Designing a minibinder against a Klebsiella EAL domain protein

The target is an EAL domain-containing protein from Klebsiella pneumoniae, possibly just one domain of it. The site combines a helical stretch, a strand and neighbouring loops.

Target sequence: MIYIIIMNRAELNSSPSARFVKALKNEALSLVYQPIYRIEDGRICGFEALLRWKDETLGNISPDVFIPLSEREGLQEDVNLFVINHAIREFIHTAIQNEIFLSVNINPSD

The starting binder has 63 residues and meets the site mainly through a helix and three strands.

Starting sequence: MSKLRRFFRDARRVPRRVDAPIPEGAEVWEKRIRVDGVELTLYLYRAPDGDLRVVISERRRRR

A model of the two together, with the target as the first chain:
């Protein structure tokens, strides 16, 4: 079932903040993982989860741009929960039983 | 209360963690969760740079 949504041009070029709100709702945010190495032997001991935003039109948008947007929109808590929940699911699927950890950075809202 | 603070409300302070790269002297809270039958341990601490960190690790058990 498909509905035709009529949008004016201003809505198609909506503000960066409005695009971010949509991205959070539509799962256009994702995590990428950077390895953490143990100094003693140089082996991977864990991963750091990093939030990424790939906009369908604008491409990859830097965290330096979208983190301030999330703060301005009062969405830090929702972003934090997205990151934690997504990281937990990924950990179960990929890291379990490998004696590695997954680290997540969160933005405190207080 | 924020959603994140509510989630960690039942977390327990622990003296230290040796199985994760948590800075010496950091105050660490621990919460155990079960997701899809898997038991995980979450550690919450504040890093020296002021960021909050959550470390996800497997609860230790025998094979």
């Amino acid at each position: 079932m498909i509905y035709i949504i009529i949008m004016n041009r201003a809505e198609l070029n909506s503000s960066p903040s409005a695009r971010f709100v949509k991205a959070l709702k539509n799962e256009a945010l994702s995590l990428v993982y950077q390895p953490i190495y143990r100094i003693e032997d140089g082996r991977i001991c864990g991963f750091e989860a990093l939030l990424r935003w790939k906009d369908e039109t604008l491409g990859n948008i830097s965290p330096d741009v979208f983190i301030p947007l999330s703060e301005r929109e009062g969405l830090q808590e929702d972003v934090n929960l997205f990151v934690i929940n997504h990281a937990i699911r990924e950990f179960i699927h990929t890291a379990i039983q490998n004696e590695i950890f997954l680290s997540v950075n969160i933005n405190p809202s207080d | 209360m924020s959603k994140l603070r509510r989630f960690f409300r039942d977390a327990r302070r622990v003296p230290r963690r040796v199985d994760a790269p948590i800075p010496e002297g950091a105050e660490v809270w621990e919460k155990r969760i079960r997701v899809d039958g898997v038991e995980l341990t979450l550690y919450l601490y504040r890093a020296p740079d002021g960021d909050l960190r959550v470390v996800i690790s497997e609860r230790r058990r025998r094979r």

Every structure and outcome here is computed, not measured. Each candidate is built from the best design so far, called the working design, and compared with it. Substitutions are always in the binder, come in pairs, and are dropped unless noted.

Q: Binder Ser2 grazes target Glu77 and Ser109, and helix residue Leu4 rests on target Ile106. Do Ser2Val and Leu4Met leave binding better or worse?

A: Worse, in the prediction. Val2 only brushes target Glu77, while Met4 turns to target Glu77, Asn80, Leu81 and Ile84. These may be a poor exchange for the contact with Ile106.

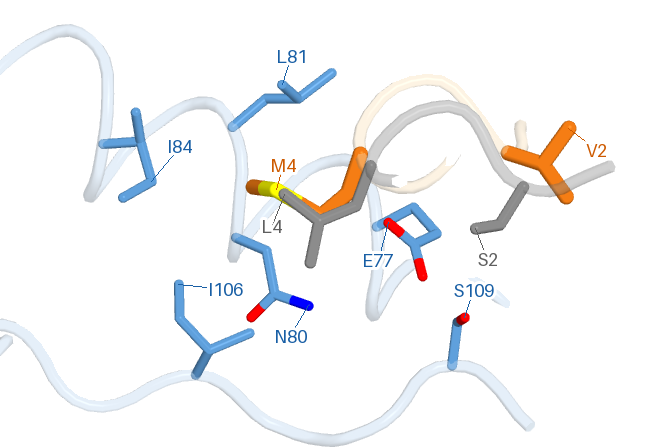
Leu4Met and Ser2Val near target Glu77, Leu81 and Ile106, with old side chains gray, new ones orange and target residues blue. Dashes in these pictures mark polar contacts in a single prediction; a bond that most other predictions lack is treated as absent in the text.

Q: In the binder's second strand, Leu42 skims target Ile88; loop residue Arg61 has no lasting contact. Which way does binding move with Leu42Met and Arg61Met?

A: Predicted binding goes down. Met42 settles against target Ile88 and Met61 stays free, but binder Ile56 loses target Ala87 and Phe91. Methionine may disturb its neighbour's fit.

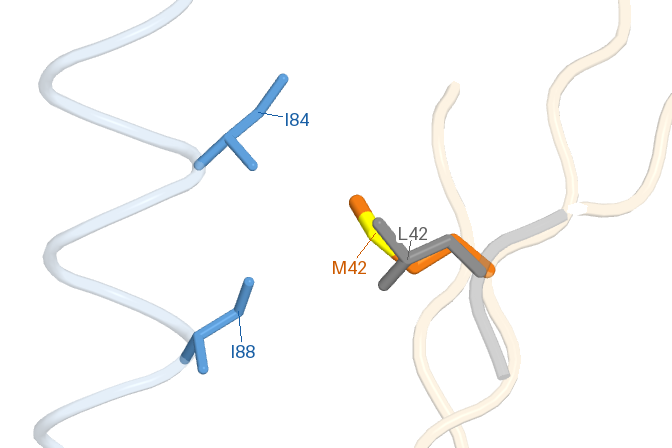
Leu42Met beside target Ile84 and Ile88.

Q: Will Ser2Asn, near target Glu77 and Ser109, and Leu44Val, at a strand position without steady contact, let the binder engage more strongly?

A: No, modelled strength is about the same. Asn2 meets target Glu77 and hydrogen-bonds to Ser109; Val44 stays uninvolved. Binder Leu4 gains target Asn80 and Leu81, but binder Lys3 loses its salt bridge to target Asp78, so the changes may cancel.

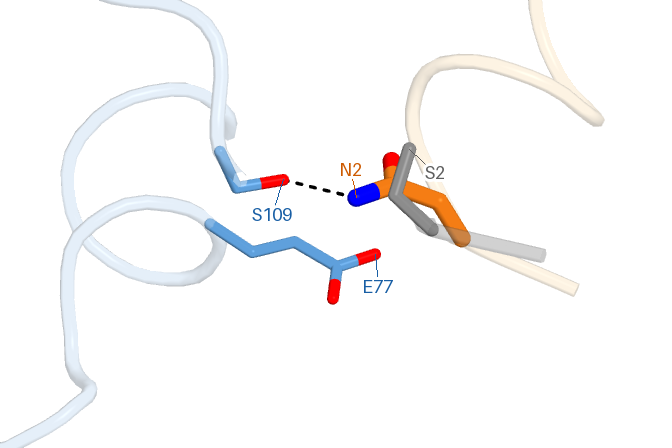
Ser2Asn with target Glu77 and Ser109.

Q: In the binder's third strand, Leu52 pairs backbones with target Ile106 and touches Ile106 and Pro108, while Arg53 hydrogen-bonds to target Asn105. Do Leu52Met and Arg53Asn favour binding?

A: They are predicted to favour it, and this becomes the working design. Met52 keeps leucine's contacts. Asn53 hydrogen-bonds to both target Ser103 and Asn105 and lies against Val104. A short amide plausibly suits these small polar partners, though either substitution could be responsible.

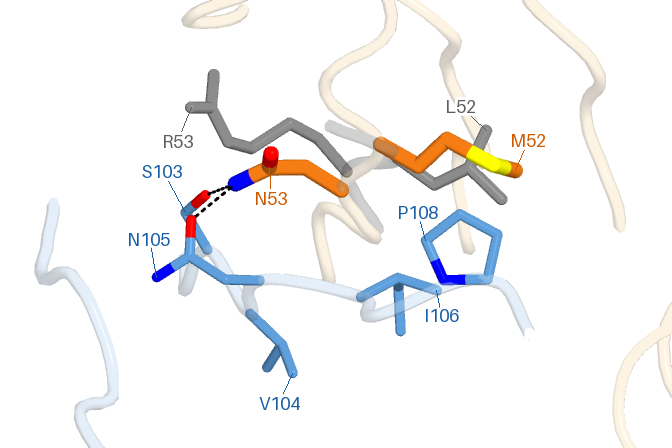
Leu52Met and Arg53Asn along target Ser103 to Pro108.

Q: Binder Lys3 contacts target Glu77 and Leu81 and forms a salt bridge with Asp78. Binder Val54 sits against target Ile84 and Ile106, pairing backbones with Val104. Do Lys3Ile and Val54Trp damage binding?

A: They do, badly, by the model's estimate. Ile3 loses the salt bridge and a backbone hydrogen bond to target Glu77. Trp54 adds packing on target Val104, which binder Asn53 loses, suggesting that the large ring crowds the paired strands.

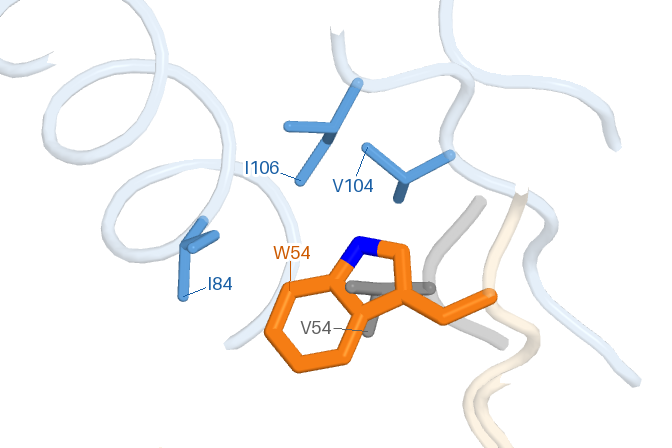
Val54Trp among target Ile84, Val104 and Ile106.

Q: Binder Ile56 nestles among target Ala87, Ile88, Phe91 and Leu102, and binder Glu58 touches target Asn98. Is binding better or worse with Ile56Arg and Glu58Tyr?

A: The prediction is far worse, and the binder cannot be placed reliably. Pushing a charge into that hydrophobic pocket is a likely cause, though tyrosine may contribute.

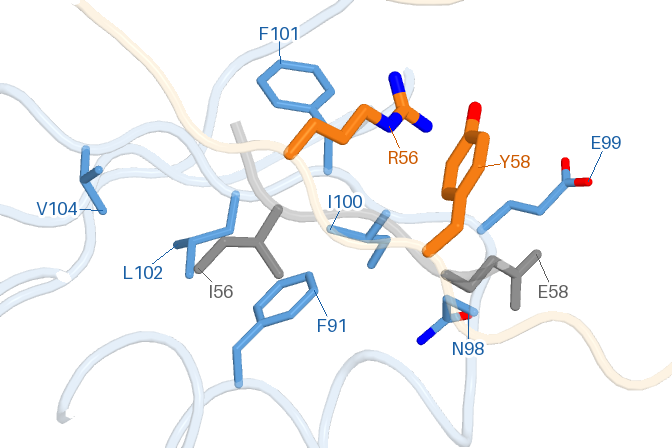
Ile56Arg and Glu58Tyr near target Phe91, Asn98 and Leu102.

Q: Binder Lys3 faces target Glu77, Asp78 and Leu81, while second-strand Leu40 covers target Phe91 and Ile92. In which direction do Lys3Met and Leu40Asn shift binding?

A: Sharply downward in the computation, leaving no trustworthy arrangement to inspect. Polar asparagine is probably a poor cover for the oily patch beneath leucine, but the lysine changes too.

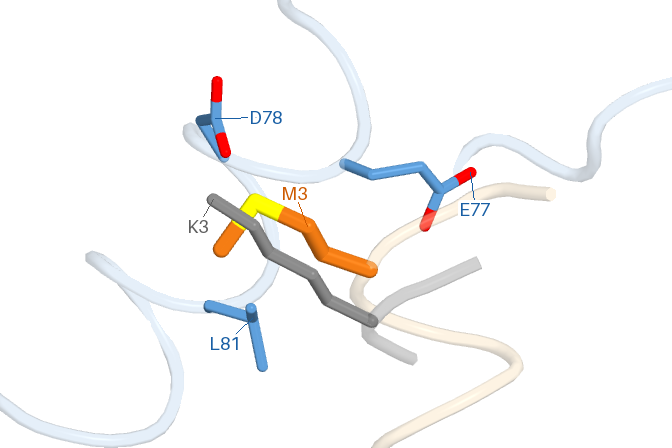
Lys3Met by target Glu77, Asp78 and Leu81.

Q: Lys3Asp reverses the charge facing target Asp78, and Ile33Val shortens a first-strand residue that just reaches target Ile88. Will the binder engage more strongly?

A: No, it is expected to bind about as strongly. Asp3 keeps target Leu81 despite sitting near the like-charged Asp78, and Val33 falls out of contact. The salt bridge thus looks dispensable, pointing suspicion at Val54Trp and Leu40Asn in the earlier pairs.

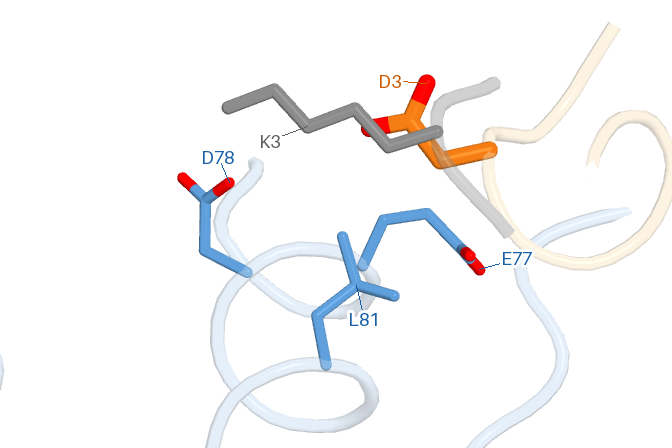
Lys3Asp with target Glu77, Asp78 and Leu81.

Q: Lys3Asn replaces the partner of target Asp78, and Asn53Gln lengthens the amide bonded to target Ser103 and Asn105. Does this favour or disfavour binding?

A: It strongly disfavours predicted binding. Asn3 retains only target Leu81. Gln53 still bonds to target Ser103 but loses Asn105 and Val104. Since position 3 accepts aspartate, the likelier problem is that glutamine is too long to bridge both partners.

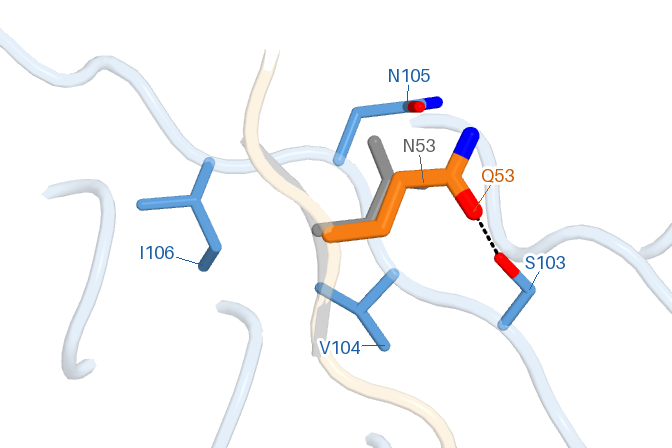
Asn53Gln opposite target Ser103, Val104 and Asn105.

Q: Binder Val54 touches target Ile84 and Ile106, and binder Val55 leans on target Phe101. Is binding harmed by Val54Met and Val55Met?

A: It is; modelled binding suffers. Both methionines keep those contacts, and Met54 takes up target Val104 as binder Asn53 loses it. Valine branches close to the backbone, which favours strands, so flexible replacements may hold this strand less firmly.

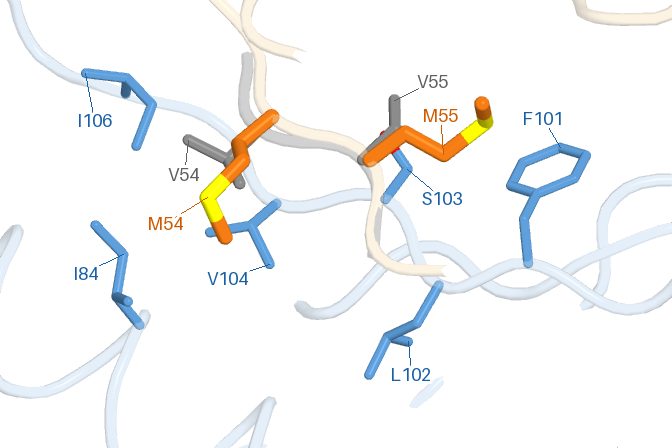
Val54Met and Val55Met near target Ile84, Phe101, Val104 and Ile106.

Q: Binder Val55 meets target Phe101, and Ser57, further along the strand, grazes target Phe91. With Val55Ile and Ser57Gln, does the binder hold the target more tightly or more loosely?

A: More tightly, as computed, and both join the working design. Ile55 spans target Phe101 and Ser103, and Gln57 also lies on Phe101. Binder Phe7 gains target Ile84, while binder Asn53 slips off target Val104. Isoleucine adds reach while keeping valine's branching, and fuller coverage of the Phe101 ring may explain the pair's gain.

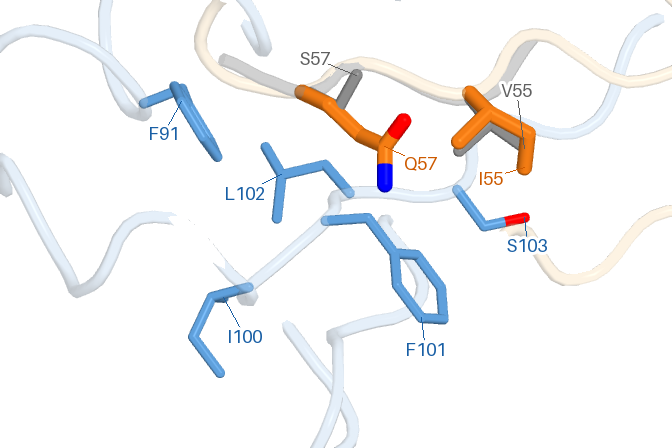
Val55Ile and Ser57Gln around target Phe91, Phe101 and Ser103.

Q: Binder Arg46 has no steady target partner, while Ile56 fills the pocket by target Ala87, Ile88, Phe91 and Leu102. Where does binding go with Arg46Met and Ile56Tyr?

A: Steeply down, the model says. Met46 remains free. Tyr56 hydrogen-bonds to the backbone of target Ile84 and reaches Ile92 and Val104, but gives up Ala87 and Phe91. Binder Leu4 also loses target Ile106. The ring seems to fit the pocket poorly.

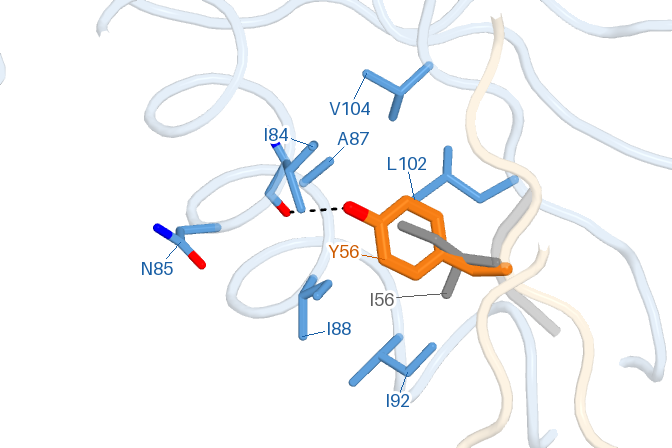
Ile56Tyr among target Ile84, Ala87, Ile88, Ile92 and Leu102.

Q: Binder Val54 lies against target Ile84 and Ile106, and Glu58 now touches target Phe91. Will Val54Leu and Glu58Pro strengthen engagement?

A: No, it is predicted to weaken. Leu54 keeps valine's contacts, and Pro58 moves to target Ala95 and Ile96. Binder Val38 gains target Ile96, but the binder helix loses its bonds to target Glu77 and Asp78. Both new residues suit a strand less well, which may shift the binder.

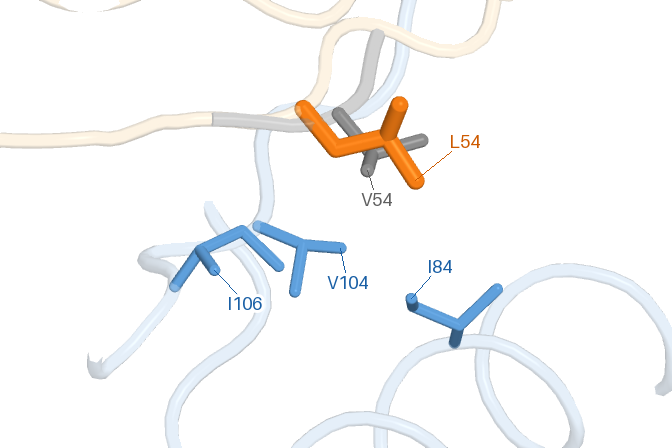
Val54Leu with target Ile84, Val104 and Ile106.

Q: Binder loop residues Arg17 and Ala20 make no regular target contact. Do Arg17Pro and Ala20Leu favour or disfavour binding?

A: Neither, the prediction suggests. Pro17 stays clear, and Leu20 reaches target Phe101 while binder Ile55 loses target Ser103. Extra cover for an already covered ring may add little.

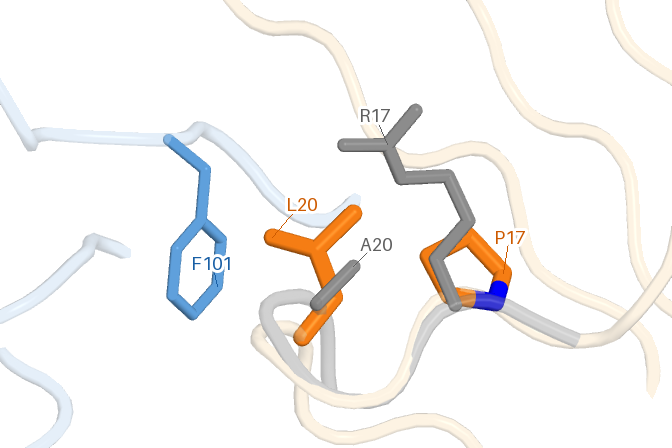
Ala20Leu and Arg17Pro, shown with target Phe101.

Q: Binder Val38, in the second strand, touches target Ile92, and Ile56 occupies the pocket beside target Ala87 and Phe91. Do Val38Ile and Ile56Phe damage binding?

A: They do; computed binding falls. Ile38 keeps target Ile92. Phe56 trades target Ala87 and Phe91 for Ile84 and Val104, and binder Leu42 loses target Ile88. The resemblance to tyrosine suggests that shape matters here as well as hydrophobicity.

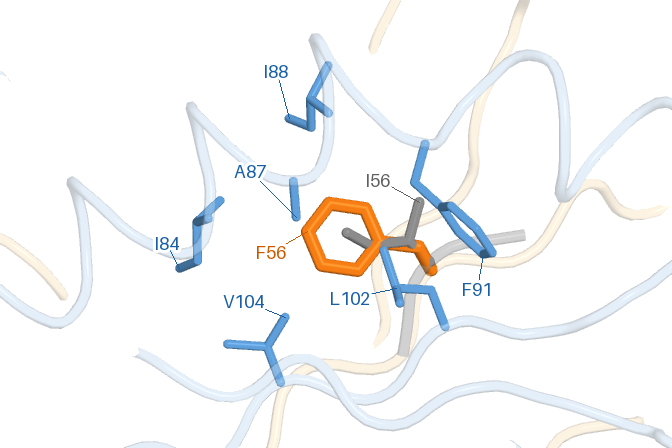
Ile56Phe among target Ile84, Ala87, Phe91 and Val104.

Q: Binder Leu42 now rests on target Ile88, and Met52 covers target Ile106 and Pro108. Do Leu42Lys and Met52Ala leave binding better or worse?

A: Much worse, as modelled. Lys42 leaves the interface, and Ala52 holds target Ile106 but cannot reach Pro108. Binder Leu4, Leu40 and Ile56 shed contacts too. Removing hydrophobic cover in both places probably loosens the whole fit.

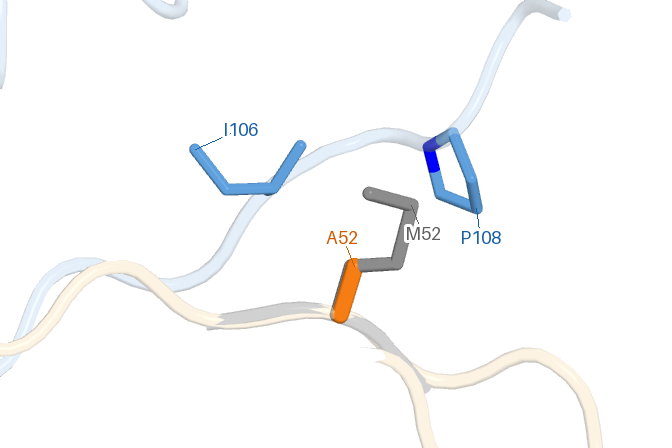
Met52Ala beside target Ile106 and Pro108.

Q: Binder Arg46 makes no lasting target contact, and Ile55 lies across target Phe101 and Ser103. Which way do Arg46Thr and Ile55Ala move binding?

A: Far downward, in the prediction. Thr46 stays out of contact. Ala55 loses target Phe101 and only skims Leu102 and Ser103, while binder Leu4 leaves target Ile106. Alanine is probably too small, although an indirect effect of replacing Arg46 remains possible.

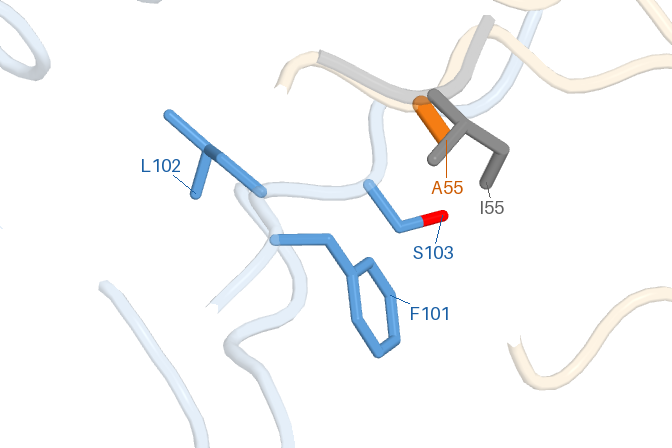
Ile55Ala opposite target Phe101, Leu102 and Ser103.

Q: Binder Leu4 touches target Ile106 and makes a backbone hydrogen bond to Glu77; Ile56 sits among target Ala87, Ile88, Phe91 and Leu102. Will Leu4Ile and Ile56Glu strengthen binding?

A: No, it is expected to be far weaker. Ile4 keeps its partners and adds target Asn80 and Leu81. Glu56 hydrogen-bonds to the backbone of target Ile88 but loses Phe91. That bond probably cannot repay the cost of burying a charge.

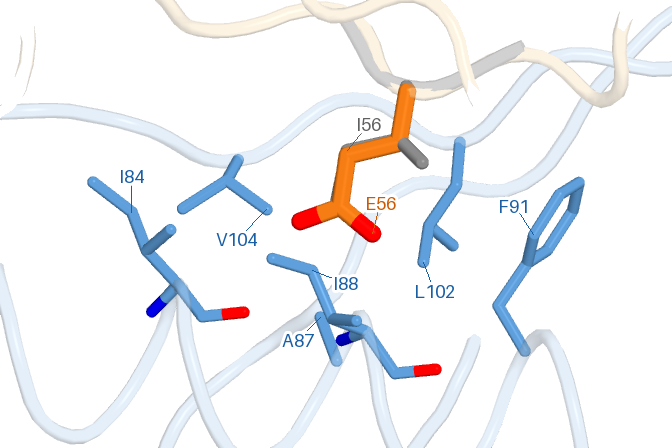
Ile56Glu among target Ala87, Ile88, Phe91 and Leu102.

The best design overall carries Leu52Met, Arg53Asn, Val55Ile and Ser57Gln, all in the third strand. It is predicted to bind far better than the start, with a confidently modelled interface.

Final sequence: MSKLRRFFRDARRVPRRVDAPIPEGAEVWEKRIRVDGVELTLYLYRAPDGDMNVIIQERRRRR

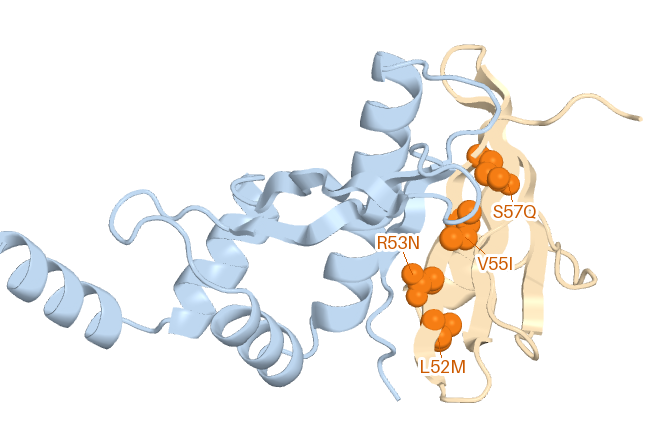
The final complex, with the target pale blue, the binder pale orange and side chains that differ from the start as orange spheres.

What does this target want? The predictions favour a binder strand that pairs backbones with target Leu102, Val104 and Ile106. On one face, they favour methionine at binder position 52 over target Ile106 and Pro108, compact valine at 54, and isoleucine at 56 in the pocket by target Ala87, Ile88 and Phe91. On the other, they favour short, polar Asn53 for target Ser103 and Asn105, with Ile55 and Gln57 over target Phe101. Binder Leu40 and Leu42 supply hydrophobic cover for the target helix, while the charge of binder Lys3 seems optional.

Because substitutions come in pairs, single-position lessons remain inferences. Still, the predictions argue against charges or aromatic rings at binder position 56, larger residues at 54, a longer amide at 53, alanine at 52 or 55, and polar residues at 40 or 42.